Q: What chemical problem does this site on ParE, the toxin of a type II parDE toxin-antitoxin system from Eubacteriales, pose for a nanobody?

A: The largely helical surface mixes leucines and alanines with glutamates and aspartate. A binder has to cover the nonpolar parts while leaving the carboxylates either water or polar partners. All structures and binding outcomes here are predicted by computation, and none is measured.

Q: The target sequence is: MYKVEVSPAANGILEEYALRCLSDNGEECALRLLDSYDQKISFLESEPLIGCARLRYVPSKYRVLNFWPHLWFVFQIKESENCVKIDYIIDDRQNYGAFLR

The starting nanobody is: QVQLVETGGGLVQPGGSLRLSCTASGFPFSIFYSYWVRQAPGKGLEWLSEISRGEGTTSYADSVKGRFTISRDNAKNTLYLQMNSLQPDDTAVYFCAKSLGRSSGPLGTYTYWGQGTQVTVSS

The two are predicted to dock like this:
């Protein structure tokens, strides 16, 4: 099993979207978003190499995984540490390439 | 903003029981993972227990398993820790903490912390 570490930046984006979902669509929306997030964290713990997708303007060192409509984990696998590092969460409707290197 | 306030600490004799409460304000309690953590005098932070959001799956550190029980009441925005069979080495400041997302990393993912409540176990 891989250890999954989530950056402060990614945690901040998750909170922003969860709070917006709660405010706009109620508690059930926020819980479903967070449940989808948790399911994909569990997937990364067990099988982080499967189901890799690509997005434009994401540097090649990163992998991406969709966990909610328009929202993607941007992550690296550090095999020497047995660790998945989620550096960012991005919204594919925004100019996310501007803050990815 | 989110505030967490712990209550229920105090002085208790060995073998006794206490029930700690942590009341949250500013945010629906049910969308967070919730935790109890303690710091004994002169020592670092020790994770004790976790309750997940939603259905409320619980887990415990070996040092407290069987003696402590985490629970919550989402309608009251309150987290509880029932502590039984208390011993002098349970003396510590007890904190509640919360996070939105699950992470398998160490203690560094907690977003919100309370100010703590003192528990002293002494004859």
């Amino acid at each position: 099993m891989y250890k999954v570490e989530v950056s402060p930046a990614a945690n901040g984006i998750l909170e922003e979207y969860a709070l917006r979902c709660l405010s706009d669509n109620g508690e059930e929306c926020a819980l479903r978003l967070l449940d989808s997030y948790d399911q994909k964290i569990s997937f990364l713990e067990s099988e982080p190499l499967i189901g890799c997708a690509r997005l434009r303007y994401v540097p090649s060192k990163y992998r991406v995984l969709n966990f909610w409509p328009h929202l993607w984990f941007v992550f690296q696998i550090k095999e020497s540490e047995n660790c998945v590092k989620i550096d960012y969460i991005i919204d594919d409707r925004q100019n996310y390439g501007a803050f990815l290197r | 903003q989110v505030q967490l306030v712990e209550t229920g600490g105090g002085l208790v004799q060995p073998g006794g029981s206490l029930r700690l409460s942590c009341t949250a304000s500013g945010f629906p309690f049910s969308i967070f993972y919730s935790y109890w953590v303690r710091q004994a005098p002169g020592k670092g932070l020790e994770w004790l227990s976790e309750i997940s959001r939603g259905e409320g799956t619980t887990s415990y550190a070996d040092s407290v398993k069987g003696r402590f029980t985490i629970s919550r009441d989402n309608a009251k925005n309150t987290l509880y820790l029932q502590m039984n069979s208390l011993q002098p080495d349970d003396t510590a400041v007890y904190f509640c903490a919360k996070s939105l997302g699950r992470s398998s990393g160490p203690l560094g993912t907690y977003t919100y912390w309370g100010q703590g409540t003192q528990v002293t176990v002494s004859s």

Numbering runs sequentially along each chain, without an antibody scheme. In the binder's CDR3, Ser104 hydrogen-bonds to the backbone of target Val4. What does Ser104Leu do?

A: Predicted binding is essentially unchanged. Leucine rests against Val4, apparently an even trade for the hydrogen bond. The starting design remains the incumbent, the best so far, on which the next step builds.

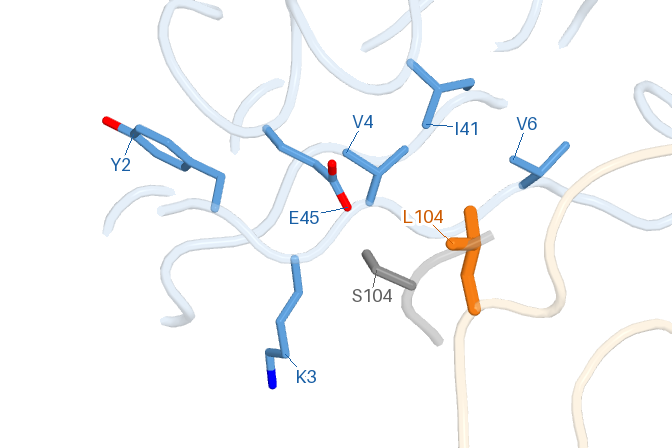
Ser104Leu near target Val4, Val6, Ile41 and Glu45, with the old side chain gray, the new one orange and target residues blue. Only one of the repeated predictions is pictured each time, with dashes for its possible hydrogen bonds; the discussion ignores those that don't recur across predictions.

Q: Binder Phe27, in CDR1, has no lasting contact with the target. What about Phe27Trp?

A: Predicted affinity stays about level, so the substitution is dropped. The larger ring reaches target Leu19 and Leu22, but that contact brings no evident benefit.

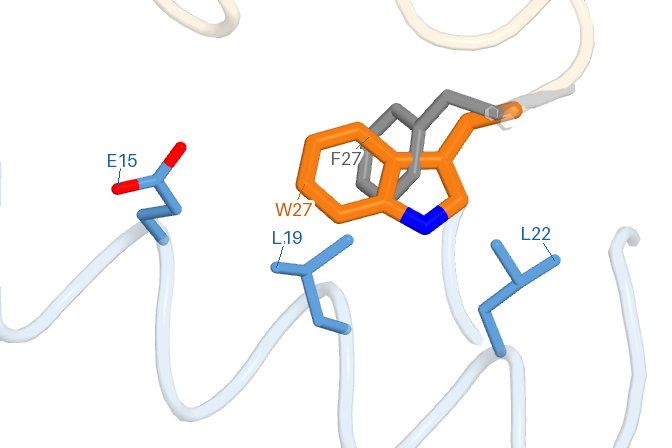
Phe27Trp with target Glu15, Leu19 and Leu22.

Q: Arg53 in CDR2 forms salt bridges with target Asp35 and Asp38, and both packs against Leu34 and hydrogen-bonds to its backbone. How does Arg53Gly fare?

A: It is predicted to boost binding and becomes the incumbent. Glycine only grazes target Leu31, but binder Leu100 now meets target Leu14, and binder Arg102 meets target Asp38. Removing the long side chain may let CDR3 settle closer, outweighing the lost salt bridges.

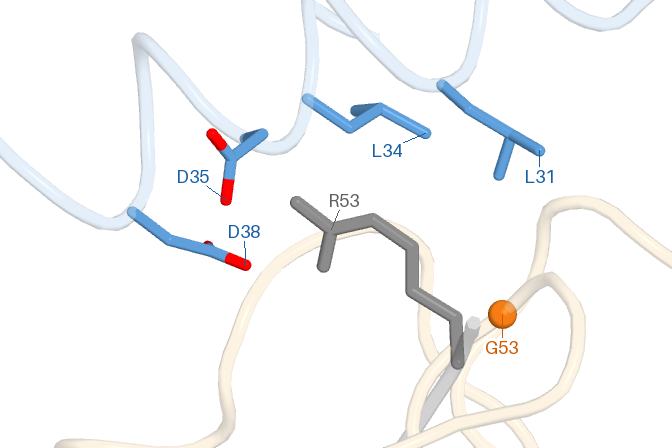
Arg53Gly with target Leu31, Leu34, Asp35 and Asp38.

Q: Ile31 in CDR1 sits against target Ala30, Leu31 and Leu34. What follows from Ile31Asn?

A: Predicted affinity decreases sharply, and no reliable bound arrangement emerges. A polar amide is probably a poor match for this hydrophobic patch.

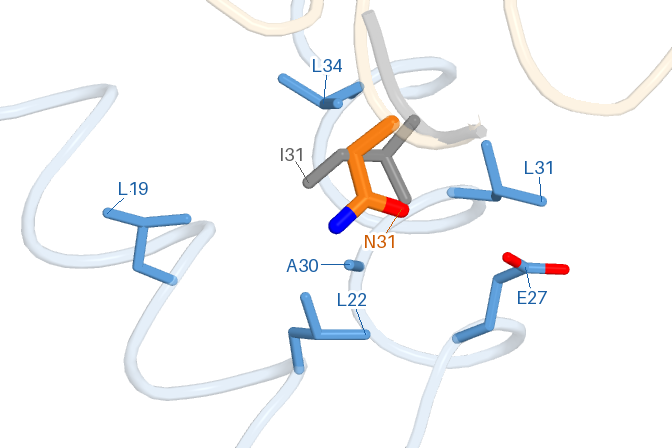
Ile31Asn laid onto the earlier design's pose, near target Ala30, Leu31 and Leu34.

Q: Its binder neighbor Ser30 hydrogen-bonds to target Glu27. And Ser30Gly?

A: That variant is expected to be a weaker binder. Glycine merely brushes target Glu27 and Leu31, and the likely cost is the hydroxyl that partners the carboxylate.

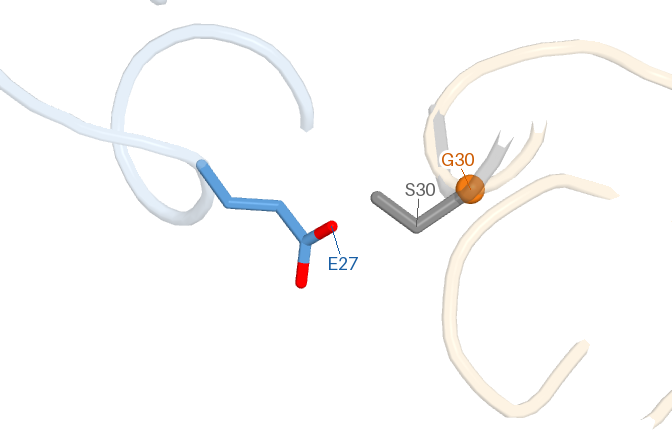
Ser30Gly beside target Glu27.

Q: Thr109 in CDR3 makes no consistent target contact. Does Thr109Asn matter?

A: Predicted binding is about the same, and the incumbent stands. Asparagine just reaches target Asn11, presumably too lightly to count.

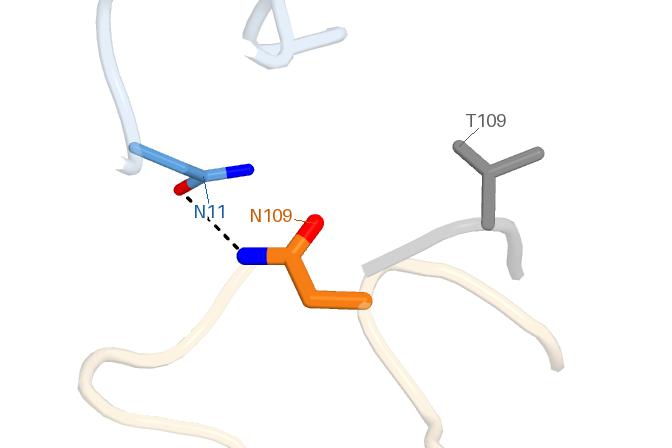
Thr109Asn near target Asn11, with the old binder laid onto the new pose.

Q: The incumbent's Gly53 lies at the edge of target Leu31. What happens with Gly53Leu?

A: Predicted affinity is far lower, and the binder's placement becomes uncertain. Bulk seems unwelcome here: flexible arginine may partly pay for its size through salt bridges, which branched leucine cannot form.

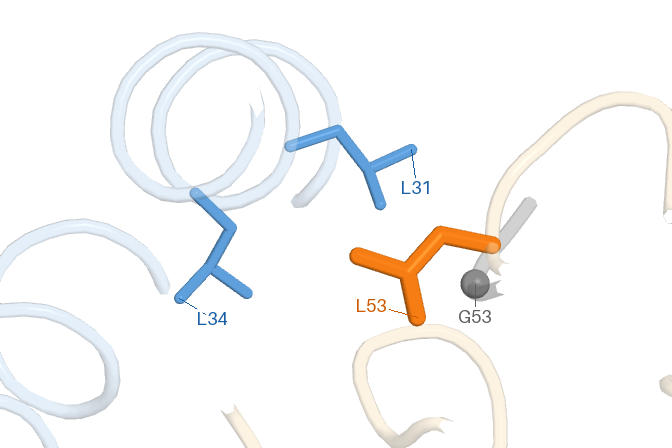
Gly53Leu with target Leu31 and Leu34.

Q: Pro28 in CDR1 rests on target Leu19 and Leu22. How about Pro28Ile?

A: It is predicted to diminish binding greatly, leaving no dependable model of the complex. Isoleucine is also nonpolar, so proline's compact ring or its restraint on the backbone may be what matters.

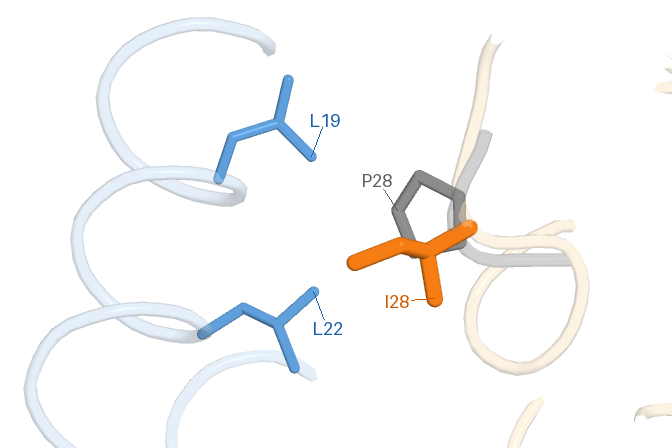
Pro28Ile with target Leu19 and Leu22.

Q: Leu107 in CDR3 has no regular partner on the target. What does Leu107Asn change?

A: Predicted affinity hardly moves, so leucine stays. Asparagine finds no partner either, suggesting that this position lies outside the interface.

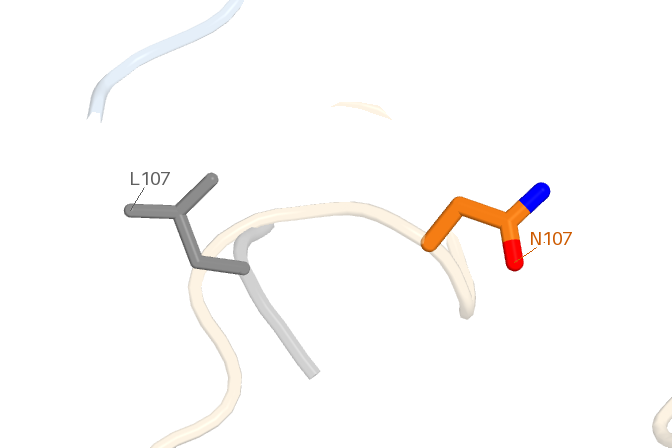
Leu107Asn, with the old binder laid onto the new pose and no target residue close enough to draw.

Q: Back at binder Ile31, against target Ala30, Leu31 and Leu34, what comes of Ile31Ala?

A: Predicted binding is greatly reduced, with no clear docking position. Alanine is nonpolar but probably too short to span the patch.

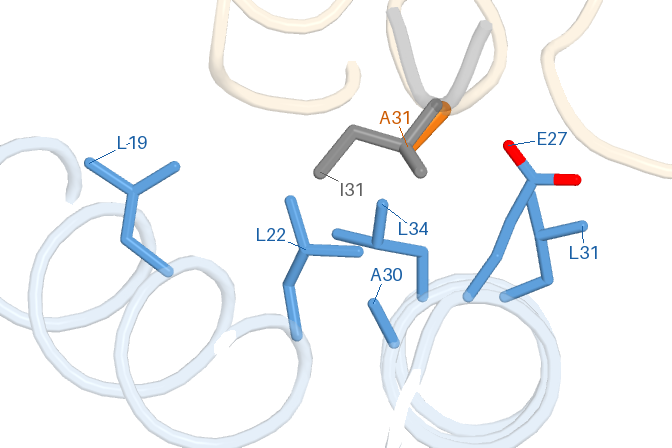
Ile31Ala laid onto the earlier design's pose, near target Ala30, Leu31 and Leu34.

Q: And Ile31Tyr, facing those same target residues?

A: This is expected to be a much weaker binder, and its pose is unresolved. Tyrosine may be too large. Together with asparagine and alanine, it suggests a need for both aliphatic character and a close fit.

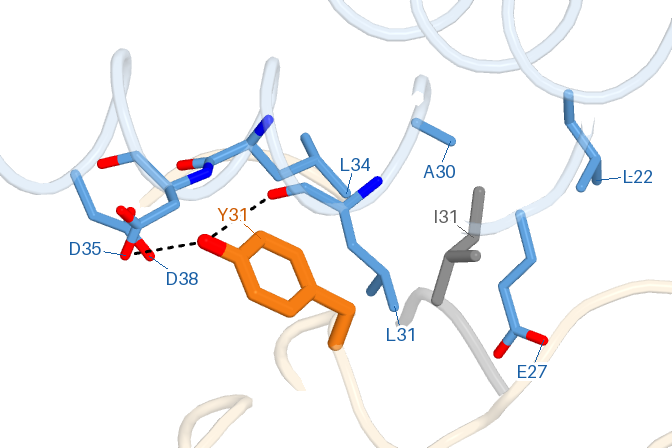
Ile31Tyr with target residues including Ala30, Leu31, Leu34 and Asp35.

Q: Phe32 in CDR1 makes only glancing contact with target Glu15. What is the effect of Phe32Leu?

A: Predicted affinity decreases steeply, and the binder cannot be placed reliably. So faint a contact does not explain this, though the ring might support the binder's own loops.

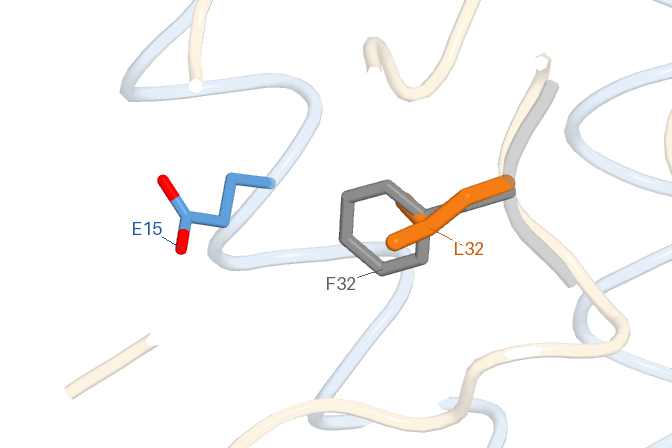
Phe32Leu beside target Glu15.

Q: In the incumbent, Ser104 now lies against target Glu45 and hydrogen-bonds to it. What about Ser104Asp?

A: Predicted binding is effectively unchanged, and serine is retained. Aspartate loses touch with the target, while binder Tyr110 gains packing against target Val6 and hydrogen bonds to the backbone of Val6 and Ser7. Loss and gain may cancel.

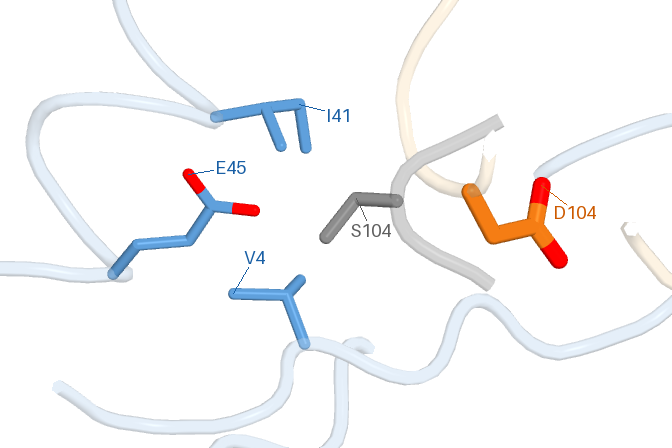
Ser104Asp with target Val4, Ile41 and Glu45.

Q: The next step returns to binder Pro28, on target Leu19 and Leu22. How does Pro28Glu do?

A: Predicted affinity is much lower, with no trustworthy pose. A charge suits those leucines poorly, but the isoleucine result suggests that losing proline is costly in itself.

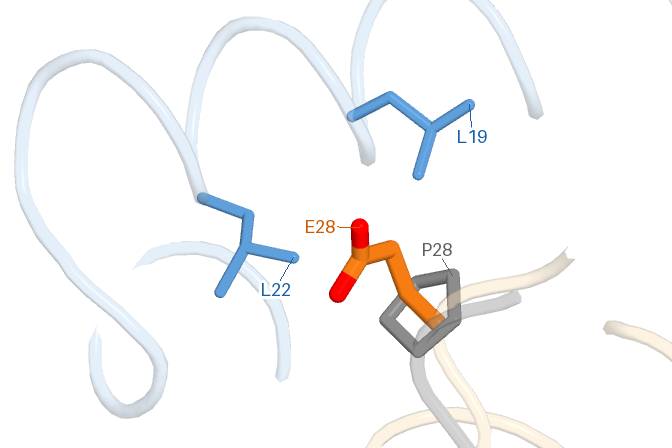
Pro28Glu with target Leu19 and Leu22.

Q: Leu100 in CDR3 nestles against target Leu14, Glu15 and Leu34. What does Leu100His bring?

A: Predicted binding is reduced. Histidine contacts target Asn11 and Glu15, hydrogen-bonding to the latter, and binder Phe32 gains packing against target Glu15, Leu19 and Leu34. These gains apparently cannot replace leucine's nonpolar fit against Leu14 and Leu34.

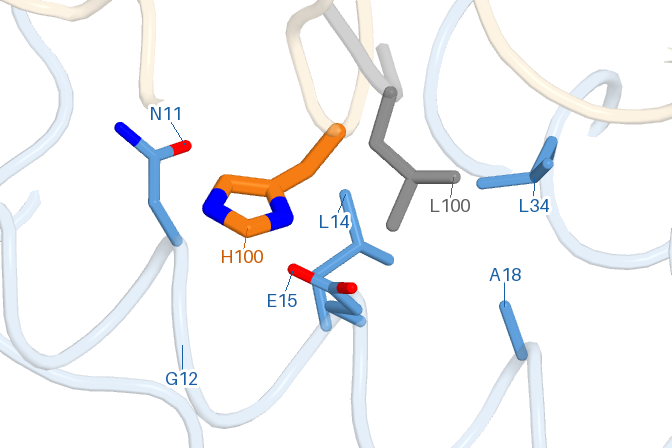
Leu100His with target residues including Asn11, Leu14, Glu15 and Leu34.

Q: And Leu100Asp, replacing that same leucine?

A: It is predicted to diminish binding severely. Aspartate touches target Asn11 and puts its negative charge near Glu15. Binder Lys98 gains a salt bridge to that glutamate, and binder Ile31 and Phe32 reach target Glu27 and Leu19, respectively. Even so, repulsion probably compounds the lost hydrophobic contact.

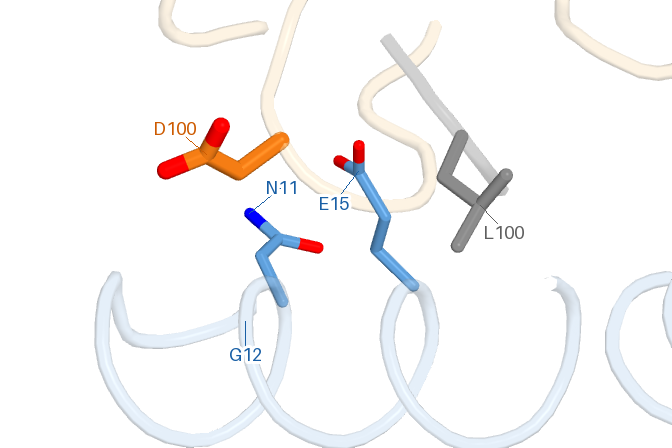
Leu100Asp near target Asn11, Gly12 and Glu15, with the old binder laid onto the new pose.

Q: Gly101 in CDR3 only skims target Leu14, Tyr37 and Asp38. What happens with Gly101Met?

A: Predicted affinity is lower. Methionine lies against target Val6 and Tyr37, but binder Arg102 loses its packing and backbone hydrogen bond with target Asp38. The new nonpolar contact seems not to repay that disturbance.

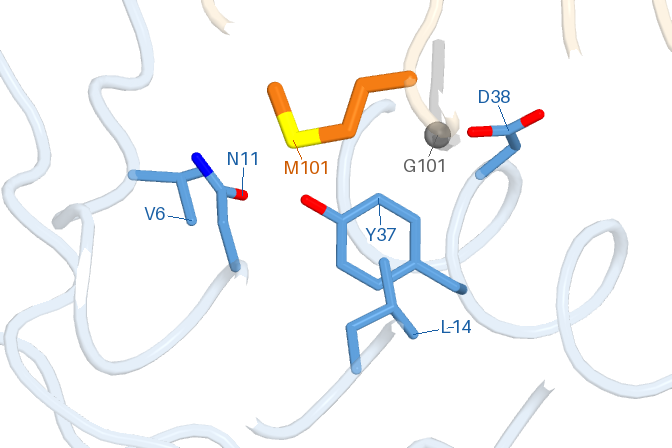
Gly101Met with target Val6, Asn11, Leu14, Tyr37 and Asp38.

Q: And Gly101His, at that same lightly engaged glycine?

A: Predicted affinity increases, making this the incumbent. Histidine packs against target Tyr37 and hydrogen-bonds to it and to Asn11. Binder Tyr110 gains packing with target Val6 and hydrogen bonds to the backbone of Val6 and Ser7, while binder Arg102 loses its backbone hydrogen bond to target Asp38. The same Tyr110 contacts accompany Ser104Asp without net benefit, so histidine's hydrogen bonds, which methionine lacks, are the likelier explanation.

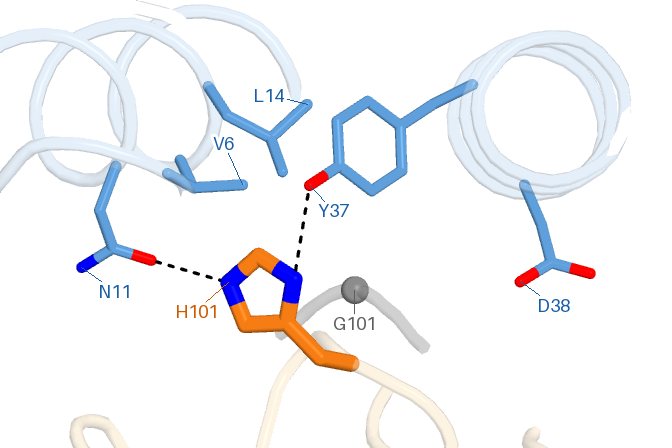
Gly101His with target Val6, Asn11, Leu14, Tyr37 and Asp38.

Q: Which design comes out best overall?

A: Arg53Gly/Gly101His is expected to be a much stronger binder than the starting nanobody, although confidence in its modelled interface is only moderate. Its sequence is: QVQLVETGGGLVQPGGSLRLSCTASGFPFSIFYSYWVRQAPGKGLEWLSEISGGEGTTSYADSVKGRFTISRDNAKNTLYLQMNSLQPDDTAVYFCAKSLHRSSGPLGTYTYWGQGTQVTVSS

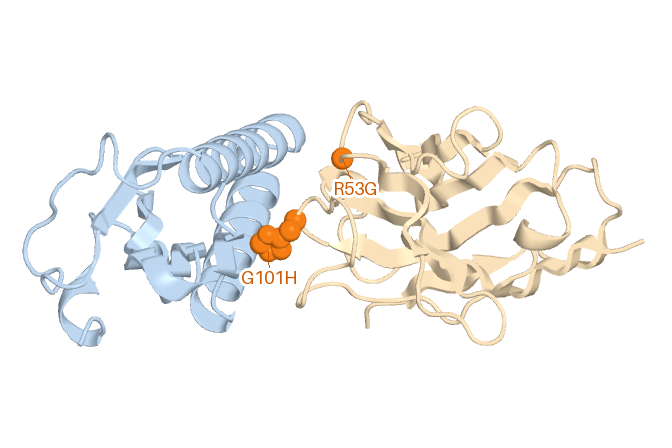
The whole final complex, with the target pale blue, the binder pale orange and the Arg53Gly/Gly101His positions as orange spheres.

Q: What, then, does this target want from a binder?

A: The predictions favor closely fitted nonpolar side chains over the target's leucines: binder Pro28 on Leu19 and Leu22, binder Ile31 on Leu22, Ala30, Leu31 and Leu34, and binder Leu100 on Leu14 and Leu34. They also favor keeping Phe32 and having glycine at binder position 53.

Around that core, they favor matched polar groups, with binder Ser30 offering a hydroxyl to target Glu27 and binder His101 linking target Asn11 and Tyr37. Binder Arg102 pairs with target Ser42 and Glu45, and binder Tyr110 with the target backbone at Val6 and Ser7, though no substitution tests either directly.

On the binder, the predictions argue against replacing Pro28, removing the Ser30 hydroxyl, or placing a small, polar or aromatic residue at 31. They likewise disfavor bulk at 53, methionine at 101, and polar or especially acidic residues at 100. The substitutions tried at 27, 104, 107 and 109 make little difference, and an added contact alone is no assurance of higher predicted affinity.